The target is an SCP2 domain-containing protein from a Gemmatimonadota bacterium, possibly just one domain of it.

Target sequence: MLQVLSLRGLLEAIAPELTERLRKAKQATGEIGLRVRGETVGLAWDGERLTVGEGKGDWVEIGQDGVMKMVLGLVPVEQVVEGEREDVAMLRAAFPVQGTATGVWG

The binder is a 116-residue nanobody, with three variable loops (CDR1, CDR2 and CDR3) on a framework.

Starting binder: EVQLVESGGGLVQAGGSLRLFCAASGFTISNYLIAWLRQAPGKRREWVALILSNGGIFYADSVKDRFTISRDNAKNTVSLQMNSLKPEDTAIYFCARRDGDYNLLWGQGTQVTVSS

Co-folded model of the target and the binder:
Amino acid sequence: MLQVLSLRGLLEAIAPELTERLRKAKQATGEIGLRVRGETVGLAWDGERLTVGEGKGDWVEIGQDGVMKMVLGLVPVEQVVEGEREDVAMLRAAFPVQGTATGVWG
Amino acid sequence: EVQLVESGGGLVQAGGSLRLFCAASGFTISNYLIAWLRQAPGKRREWVALILSNGGIFYADSVKDRFTISRDNAKNTVSLQMNSLKPEDTAIYFCARRDGDYNLLWGQGTQVTVSS
């Protein structure tokens, strides 16, 4: 069974949320591809809207497990991007480490 | 009054099975990304499985082929069938919904203990 059933579908579903984060951060325009098991999906930020597409430029490799950790905000993006680090400022702004759970593990 | 409540935990021998349930109130569970996470004493929490609103399913490598996530829209629940349990699966299991901008909404958790 495909563990990432639709990387593009995942990113399209959350793109409005990512757009708002990038807009609030006043993130510099740019684009980057996410490559998971040979599939590349591009994220293009034009200053107002994040567009999901083919991914024509630079890309970063992320493992299947890493994509879900990034989407859930469980670890910093830098921990799941494989290989030589490039400027990942856009990804860091789009996928911050999320929420502190209350209670036992706080 | 949005809430998630986990249930179904317990004590089981290695090799056994358990089924966990995550019941949602105050929202329609099929409209959200729902994840199962777990935390063993003294360890960081880790993700286990998740289901997208569109039905896409993902598993952590450590539970692949042993655990099955599913959703029952009529009961407004997500469940986790856990087979071939190992002592290292011992943890408090939580379900979580992706909250608005930056947070996961968590339940209180249900304890799973797998004895040798």
């Amino acid at each position: 069974m495909l563990q990432v059933l639709s990387l593009r579908g995942l990113l399209e579903a959350i793109a409005p949320e990512l757009t708002e984060r990038l807009r609030k951060a006043k993130q510099a325009t740019g684009e980057i591809g996410l490559r998971v098991r040979g599939e590349t999906v591009g994220l293009a930020w034009d200053g107002e809207r994040l567009t999901v597409g083919e991914g024509k430029g630079d890309w970063v490799e992320i493992g299947q497990d890493g994509v879900m950790k990034m989407v859930l905000g469980l670890v910093p993006v830098e921990q799941v991007v494989e290989g030589e680090r490039e400027d990942v400022a856009m990804l860091r702004a789009a996928f911050p480490v999320q929420g502190t759970a209350t209670g036992v593990w706080g | 009054e949005v809430q998630l409540v986990e249930s179904g935990g317990g004590l089981v021998q290695a090799g056994g099975s358990l089924r966990l349930f995550c019941a949602a109130s105050g929202f329609t569970i099929s409209n959200y990304l729902i994840a199962w996470l777990r935390q063993a004493p003294g360890k960081r929490r880790e993700w286990v499985a998740l289901i997208l609103s569109n039905g896409g399913i993902f598993y952590a490598d450590s539970v692949k082929d042993r655990f099955t996530i599913s959703r029952d829209n009529a009961k407004n629940t997500v469940s986790l069938q856990m087979n071939s349990l190992k002592p290292e699966d011992t943890a408090i299991y939580f379900c979580a919904r992706r909250d608005g901008d930056y947070n996961l909404l968590w339940g209180q958790g249900t304890q799973v203990t797998v004895s040798s």

The site spans the target's N-terminal segment, a helical stretch carrying Leu10, Glu17 and Arg21, and a greasy patch around Met68, Leu72 and Leu74. Numbering runs sequentially along each chain, not by an antibody scheme. Every structure and effect on binding here is computed, not measured.

Each step alters the parent, the best design so far. Substituted residues belong to the binder, and the partners they touch belong to the target.

## Step 1

What does G56V + F58D + R98K do? In CDR2, Gly56 grazes target Leu5 and Phe58 rests on Val4 and Met68. In CDR3, Arg98 forms a salt bridge with Glu17, close to the like-charged Arg21.

Prediction: Binding is weaker, and the parent stays. No reliable complex emerges, though a charged aspartate plausibly suits the greasy Val4 and Met68 poorly.

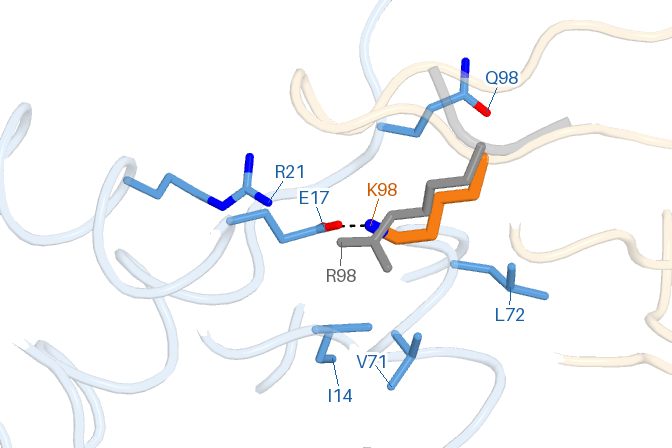
R98K near target Glu17, Arg21 and Val71, with the old side chain gray, the new one orange and target residues blue. In every panel, a dashed line is a polar contact in that particular model; the text goes by what most predictions agree on, which may be fewer bonds.

## Step 2

How does L33S + F58T + Y102F fare? Leu33 in CDR1 brushes target Val71 and Leu72, Phe58 covers Val4 and Met68, and Tyr102 in CDR3 lies against Arg21 and Pro96.

Prediction: Binding is about unchanged, so the parent is kept. Ser33 loses touch and Thr58 only skims Leu5 and Met68, while Phe102 keeps Pro96 and bonds backbone to backbone with Gly99. Gains may offset losses.

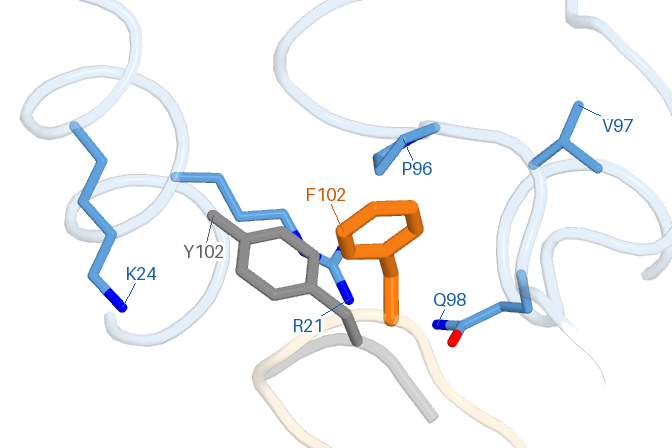
Y102F beside target Arg21, Lys24 and Pro96.

## Step 3

What follows from I57T + F58D + G100E? Ile57 in CDR2 lightly meets target Leu2, Gln3 and Leu5, Phe58 sits on Val4 and Met68, and Gly100 in CDR3 grazes Glu17.

Prediction: This is expected to be a weaker binder and is dropped. The nanobody shifts, Thr57 hydrogen-bonds to the backbone of Gln3 and Leu5, Asp58 meets Leu5, and Glu100 has no steady partner. Aspartate at 58 is again a suspect.

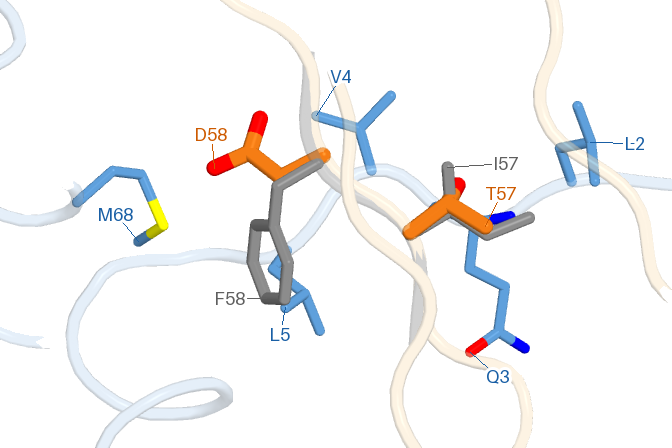
I57T + F58D along target Leu2 to Leu5 and Met68.

## Step 4

What about L50N + L52F + F58Y, all in CDR2? Leu50 touches target Met68 and Leu72, Leu52 touches Leu10, and Phe58 touches Val4 and Met68.

Prediction: Binding is stronger, and this becomes the parent. In a shifted pose, Asn50 keeps Met68, Phe52 spans Leu5, Leu10 and Ile14, and Tyr58 lies on Leu10 and Met68 while hydrogen-bonding to Gln64. The ring at 52 may cover the hydrophobic surface better, though no substitution is tested alone.

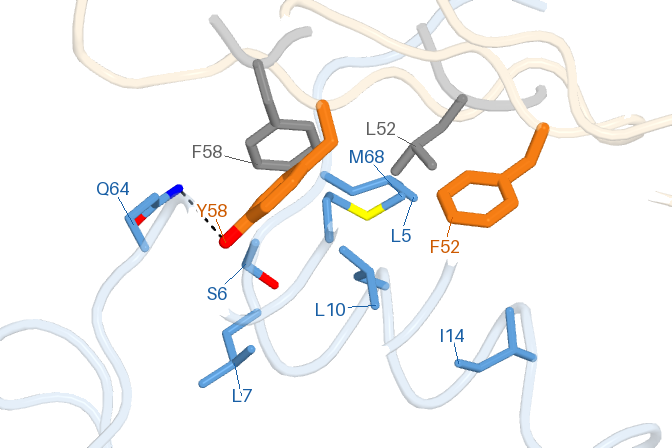
F58Y + L52F among target Leu5, Leu10, Ile14, Gln64 and Met68.

## Step 5

Where does L33I + R98N + Y102T lead? Leu33 skims target Val71 and Leu72. Arg98 pairs with Glu17 and bonds to the Val71 backbone, as does Tyr102, which also lies against Arg21 and Pro96.

Prediction: Binding is much weaker, and the variant is discarded. Its placement is uncertain, but losing both the positive charge and the broad ring probably strips CDR3 of its grip.

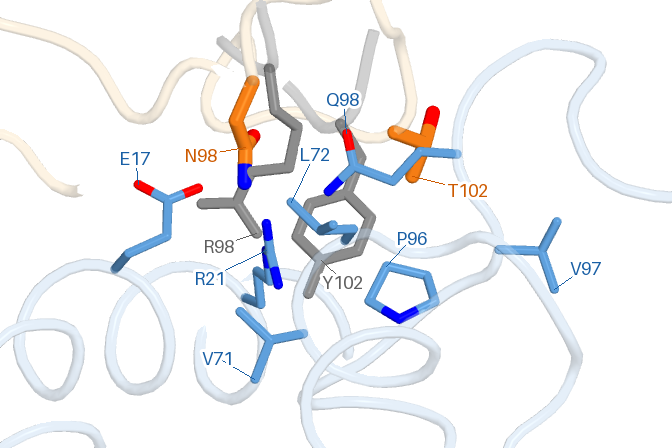
Y102T + R98N near target Glu17, Arg21, Val71 and Pro96.

## Step 6

What is the effect of A35R + F52Y + G55D? Ala35 in CDR1 touches target Leu72, Phe52 covers Leu5, Leu10 and Ile14, and Gly55 in CDR2 bonds backbone to backbone with Gln3.

Prediction: A far weaker binder is expected, so the parent stands. The complex cannot be modelled reliably. Arginine may crowd Leu72, and tyrosine brings a hydroxyl to a nonpolar patch.

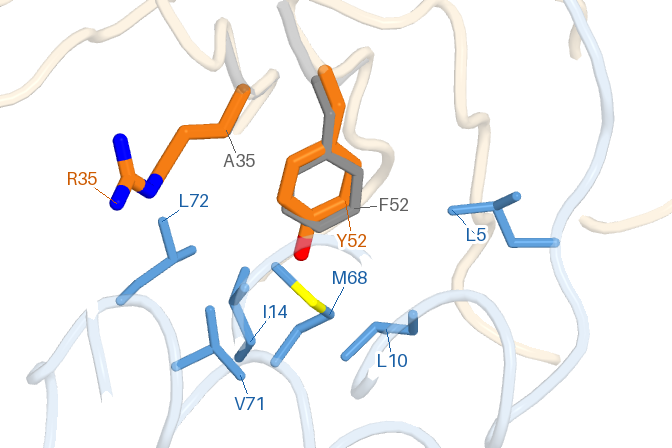
F52Y + A35R near target Leu5, Leu10, Ile14 and Leu72.

## Step 7

How does N50L + R98K compare? Asn50 contacts target Met68. Arg98 pairs with Glu17, leans on Leu72 and bonds to the Val71 backbone.

Prediction: Binding is weaker, and neither substitution is kept. Leu50 still meets Met68 and Lys98 retains the salt bridge, but not the Val71 and Leu72 contacts. Binder Trp47 also leaves Leu72, so poorer coverage there may contribute.

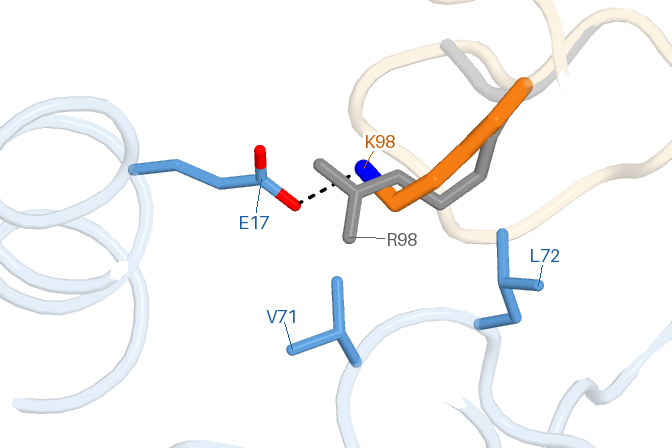
R98K with target Glu17, Val71 and Leu72.

## Step 8

What happens with G56L + L104A? Gly56 brushes target Gln3 and Leu5, while Leu104 in CDR3 rests on Gln98.

Prediction: Binding is far weaker, leaving the parent in place. No trustworthy pose is found. Bulk at 56 may distort the CDR2 turn, and alanine at 104 offers less surface.

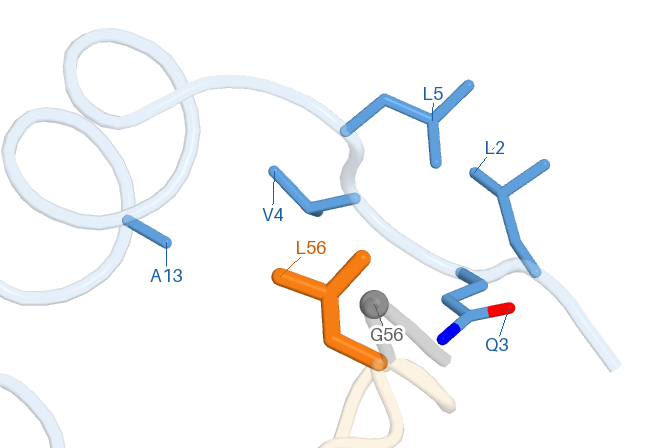
G56L beside target Gln3, Val4 and Leu5.

## Step 9

What comes of Y58N + R98K? Tyr58 lies on target Leu10 and Met68 and bonds to Gln64. Arg98 engages Glu17, Val71 and Leu72.

Prediction: A stronger binder is expected, and both substitutions carry forward. Asn58 hydrogen-bonds to the Leu5 backbone, Lys98 keeps Glu17 and touches Val71, and binder Tyr102 gains a bond to Arg21. Since R98K also appears in the weaker step 7, Asn58 is the likelier source of the gain.

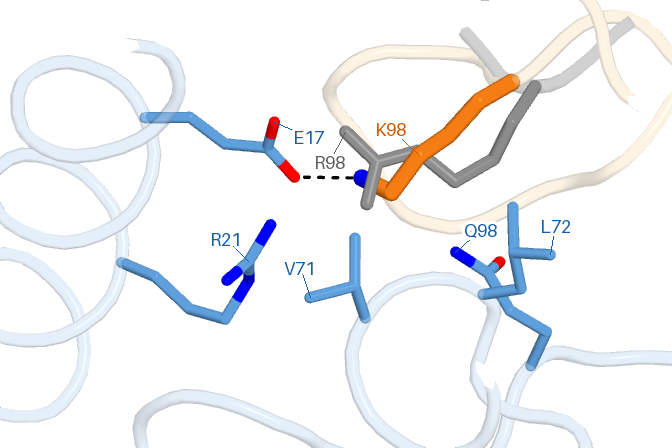
R98K among target Glu17, Arg21, Val71 and Leu72.

## Step 10

What does G55W + Y102K bring? Gly55 bonds to the backbone of target Gln3. Tyr102 spreads over Glu17, Arg21, Pro96 and Gln98.

Prediction: Binding is much weaker, so the parent remains. The pose is unresolved. Lysine could be repelled by Arg21, and tryptophan may not fit the turn.

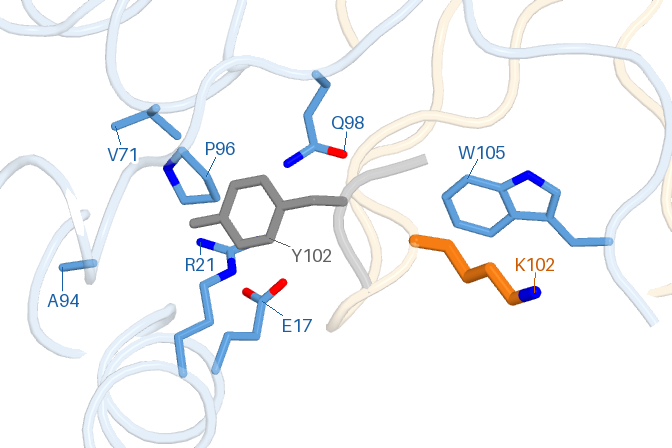
Y102K near target Glu17, Arg21, Pro96 and Gln98.

## Step 11

How does G55V + Y59Q turn out? Gly55 makes its backbone bond with target Gln3, and Tyr59 in CDR2 leans on Val4.

Prediction: This is expected to be a weaker binder and is set aside. Val55 touches Leu5 and Ala13 without the Gln3 bond, and Gln59 finds no lasting partner. Both changes seem to loosen the hold on the target's N-terminus.

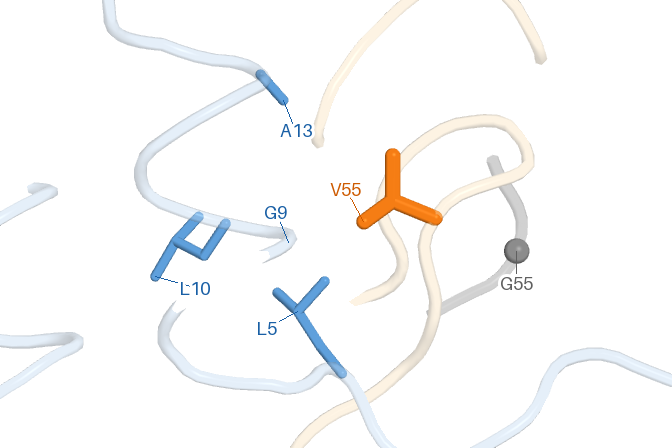
G55V beside target Leu5, Leu10 and Ala13.

## Step 12

And N54V + G55Y? Asn54 in CDR2 just reaches target Ala13, and Gly55 bonds to Gln3.

Prediction: Binding is far weaker, and the parent is retained. There is no dependable structure to inspect. Asparagine and glycine readily adopt tight-turn geometries that their replacements may resist.

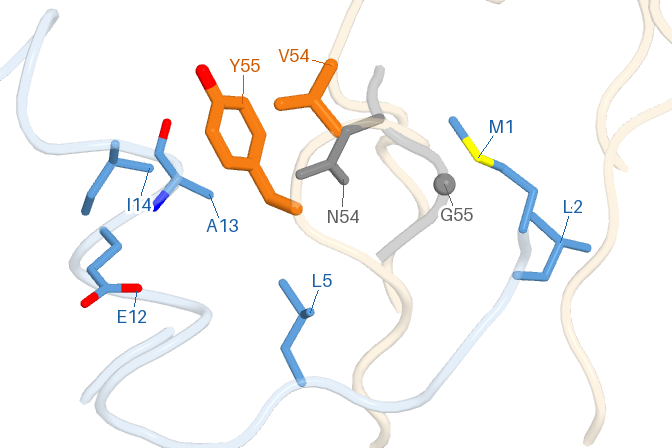
G55Y + N54V near target Met1, Leu2, Leu5 and Ala13.

## Step 13

What results from I51S + D99Q? Ile51 in CDR2 sits against target Leu2, whereas Asp99 in CDR3 has no steady partner.

Prediction: The variant is expected to bind far more weakly and is dropped. Its docking is uncertain. Serine may give up both the Leu2 contact and internal support for CDR2.

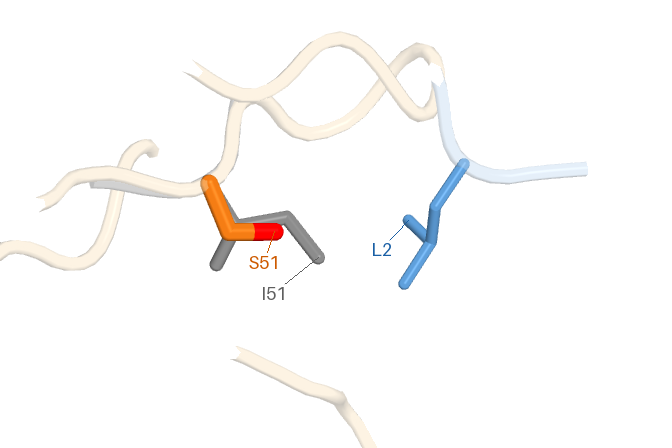
I51S next to target Leu2.

## Step 14

How does G100D + L104K perform? Gly100 grazes target Glu17 and Arg21, and Leu104 skims Leu72, Leu74 and the loop around Gln98.

Prediction: Binding is much weaker, and the parent holds. No reliable pose appears, though lysine near the target's leucines is a plausible liability.

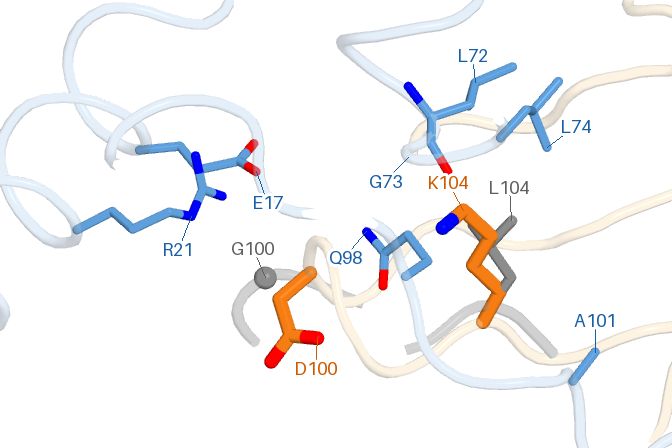
L104K + G100D near target Glu17, Arg21, Leu72 and Leu74.

## Step 15

What does I29F + G100E change? Ile29 in CDR1 has no steady contact, and Gly100 only brushes target Glu17 and Arg21.

Prediction: Binding is far stronger, making this the parent. Neither new side chain steadily touches the target, so direct contacts do not explain the gain. Binder Tyr32 now hydrogen-bonds to Glu17 and binder Asn58 reaches Leu10, suggesting that the loops settle differently.

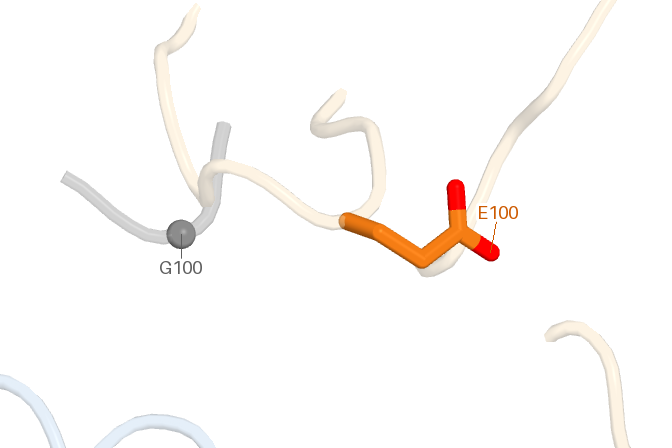
G100E, with no target residue close enough to draw.

## Step 16

What follows from L33I + F52W? Leu33 rests on target Met68, and Phe52 nestles among Leu5, Leu10, Ala13 and Ile14.

Prediction: A much weaker binder is expected, and the parent is kept. The model cannot place it with confidence. Tryptophan may be too large, or isoleucine's branching may fit poorly at 33.

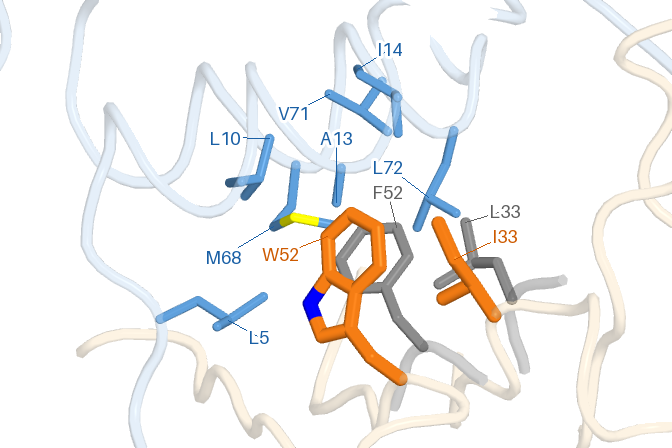
F52W + L33I near target Leu5, Leu10, Ile14 and Met68.

## Step 17

Where does Y32Q + I57Q lead? Tyr32 in CDR1 lies on target Ile14 and bonds to Glu17. Ile57 covers Leu2 and Val4 and pairs with the backbone of Gln3 and Leu5.

Prediction: Binding is weaker, so neither is adopted. Gln32 loses contact, while Gln57 keeps the backbone bonds but leaves Leu2 and Val4. Backbone pairing apparently cannot make up for lost side-chain contacts.

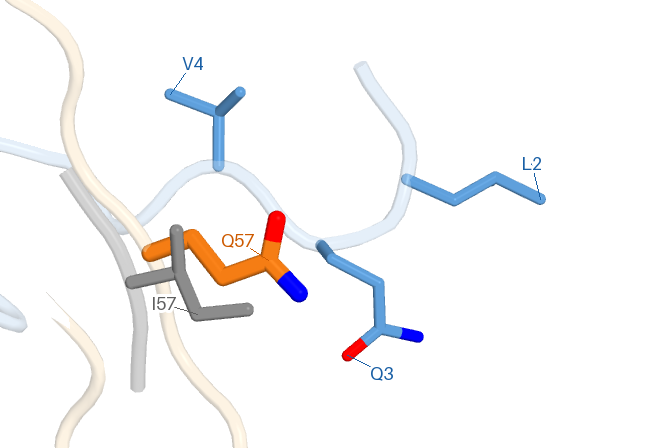
I57Q along target Leu2, Gln3 and Val4.

## Step 18

What about F52Y + N58F + Y102F? Phe52 sits among target Leu5, Leu10, Ala13 and Ile14, Asn58 bonds to the Leu5 backbone, and Tyr102 lies along Glu17 and Glu20.

Prediction: Binding is far weaker, and the parent stays. No convincing complex forms. Phe58 and Phe102 each appear in earlier modelled complexes, so suspicion leans toward the Tyr52 hydroxyl, as in step 6.

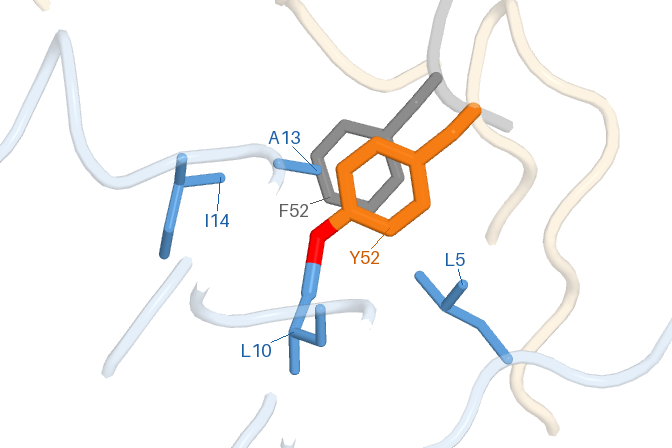
F52Y among target Leu5, Leu10, Ala13 and Ile14.

## Step 19

How does G55M + I57K fare? Gly55 bonds to target Gln3, and Ile57 pairs with Gln3 and Leu5 while covering Leu2 and Val4.

Prediction: This is expected to be a far weaker binder and is not kept. Met55 makes no steady contact, Lys57 retains only the Leu5 backbone bond, and binder Tyr32 leaves Glu17. The pairing with the N-terminus appears to unravel.

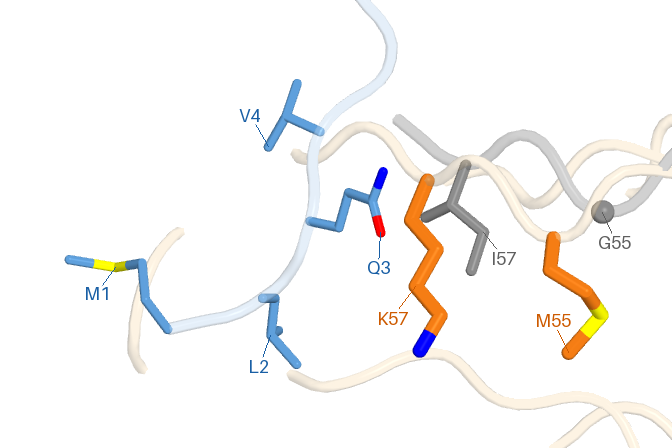
I57K + G55M along target Met1 to Val4.

## What this target wants

The best design comes from step 15 and differs from the start by I29F + L50N + L52F + F58N + R98K + G100E. Its interface is modelled confidently, and its predicted binding is far stronger than the start's.

Final binder: EVQLVESGGGLVQAGGSLRLFCAASGFTFSNYLIAWLRQAPGKRREWVANIFSNGGINYADSVKDRFTISRDNAKNTVSLQMNSLKPEDTAIYFCARKDEDYNLLWGQGTQVTVSS

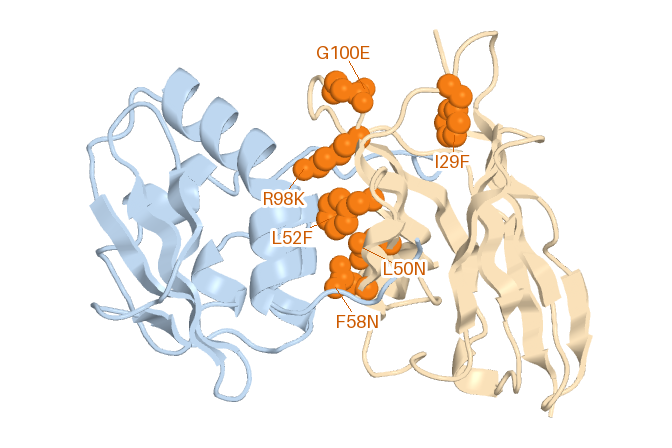
The final complex, with the target pale blue, the binder pale orange and the side chains that differ from the start as orange spheres.

The predictions favor a CDR2 that runs along the target's N-terminus. Binder Gly55, Ile57 and Asn58 bond to the backbone of Gln3 and Leu5, while binder Ile51, Ile57 and Tyr59 cover Leu2 and Val4. Phenylalanine at 52 suits the patch formed by target Leu5, Leu10, Ala13 and Ile14.

Elsewhere, they favor binder Tyr32 and a positive side chain at 98 facing target Glu17, with an aromatic ring at 102. Binder Leu33, Ala35, Leu37, Trp47 and Asn50 give mostly nonpolar cover to target Met68, Leu72 and Leu74. Binder Phe29 and Glu100 seem, as a pair, to help indirectly.

They disfavor replacing the glycines at 55 and 56, tyrosine or tryptophan at 52, polar residues at 51 and 57, and charges against the greasy patches. Because substitutions always come in groups, these preferences for single positions remain inferences.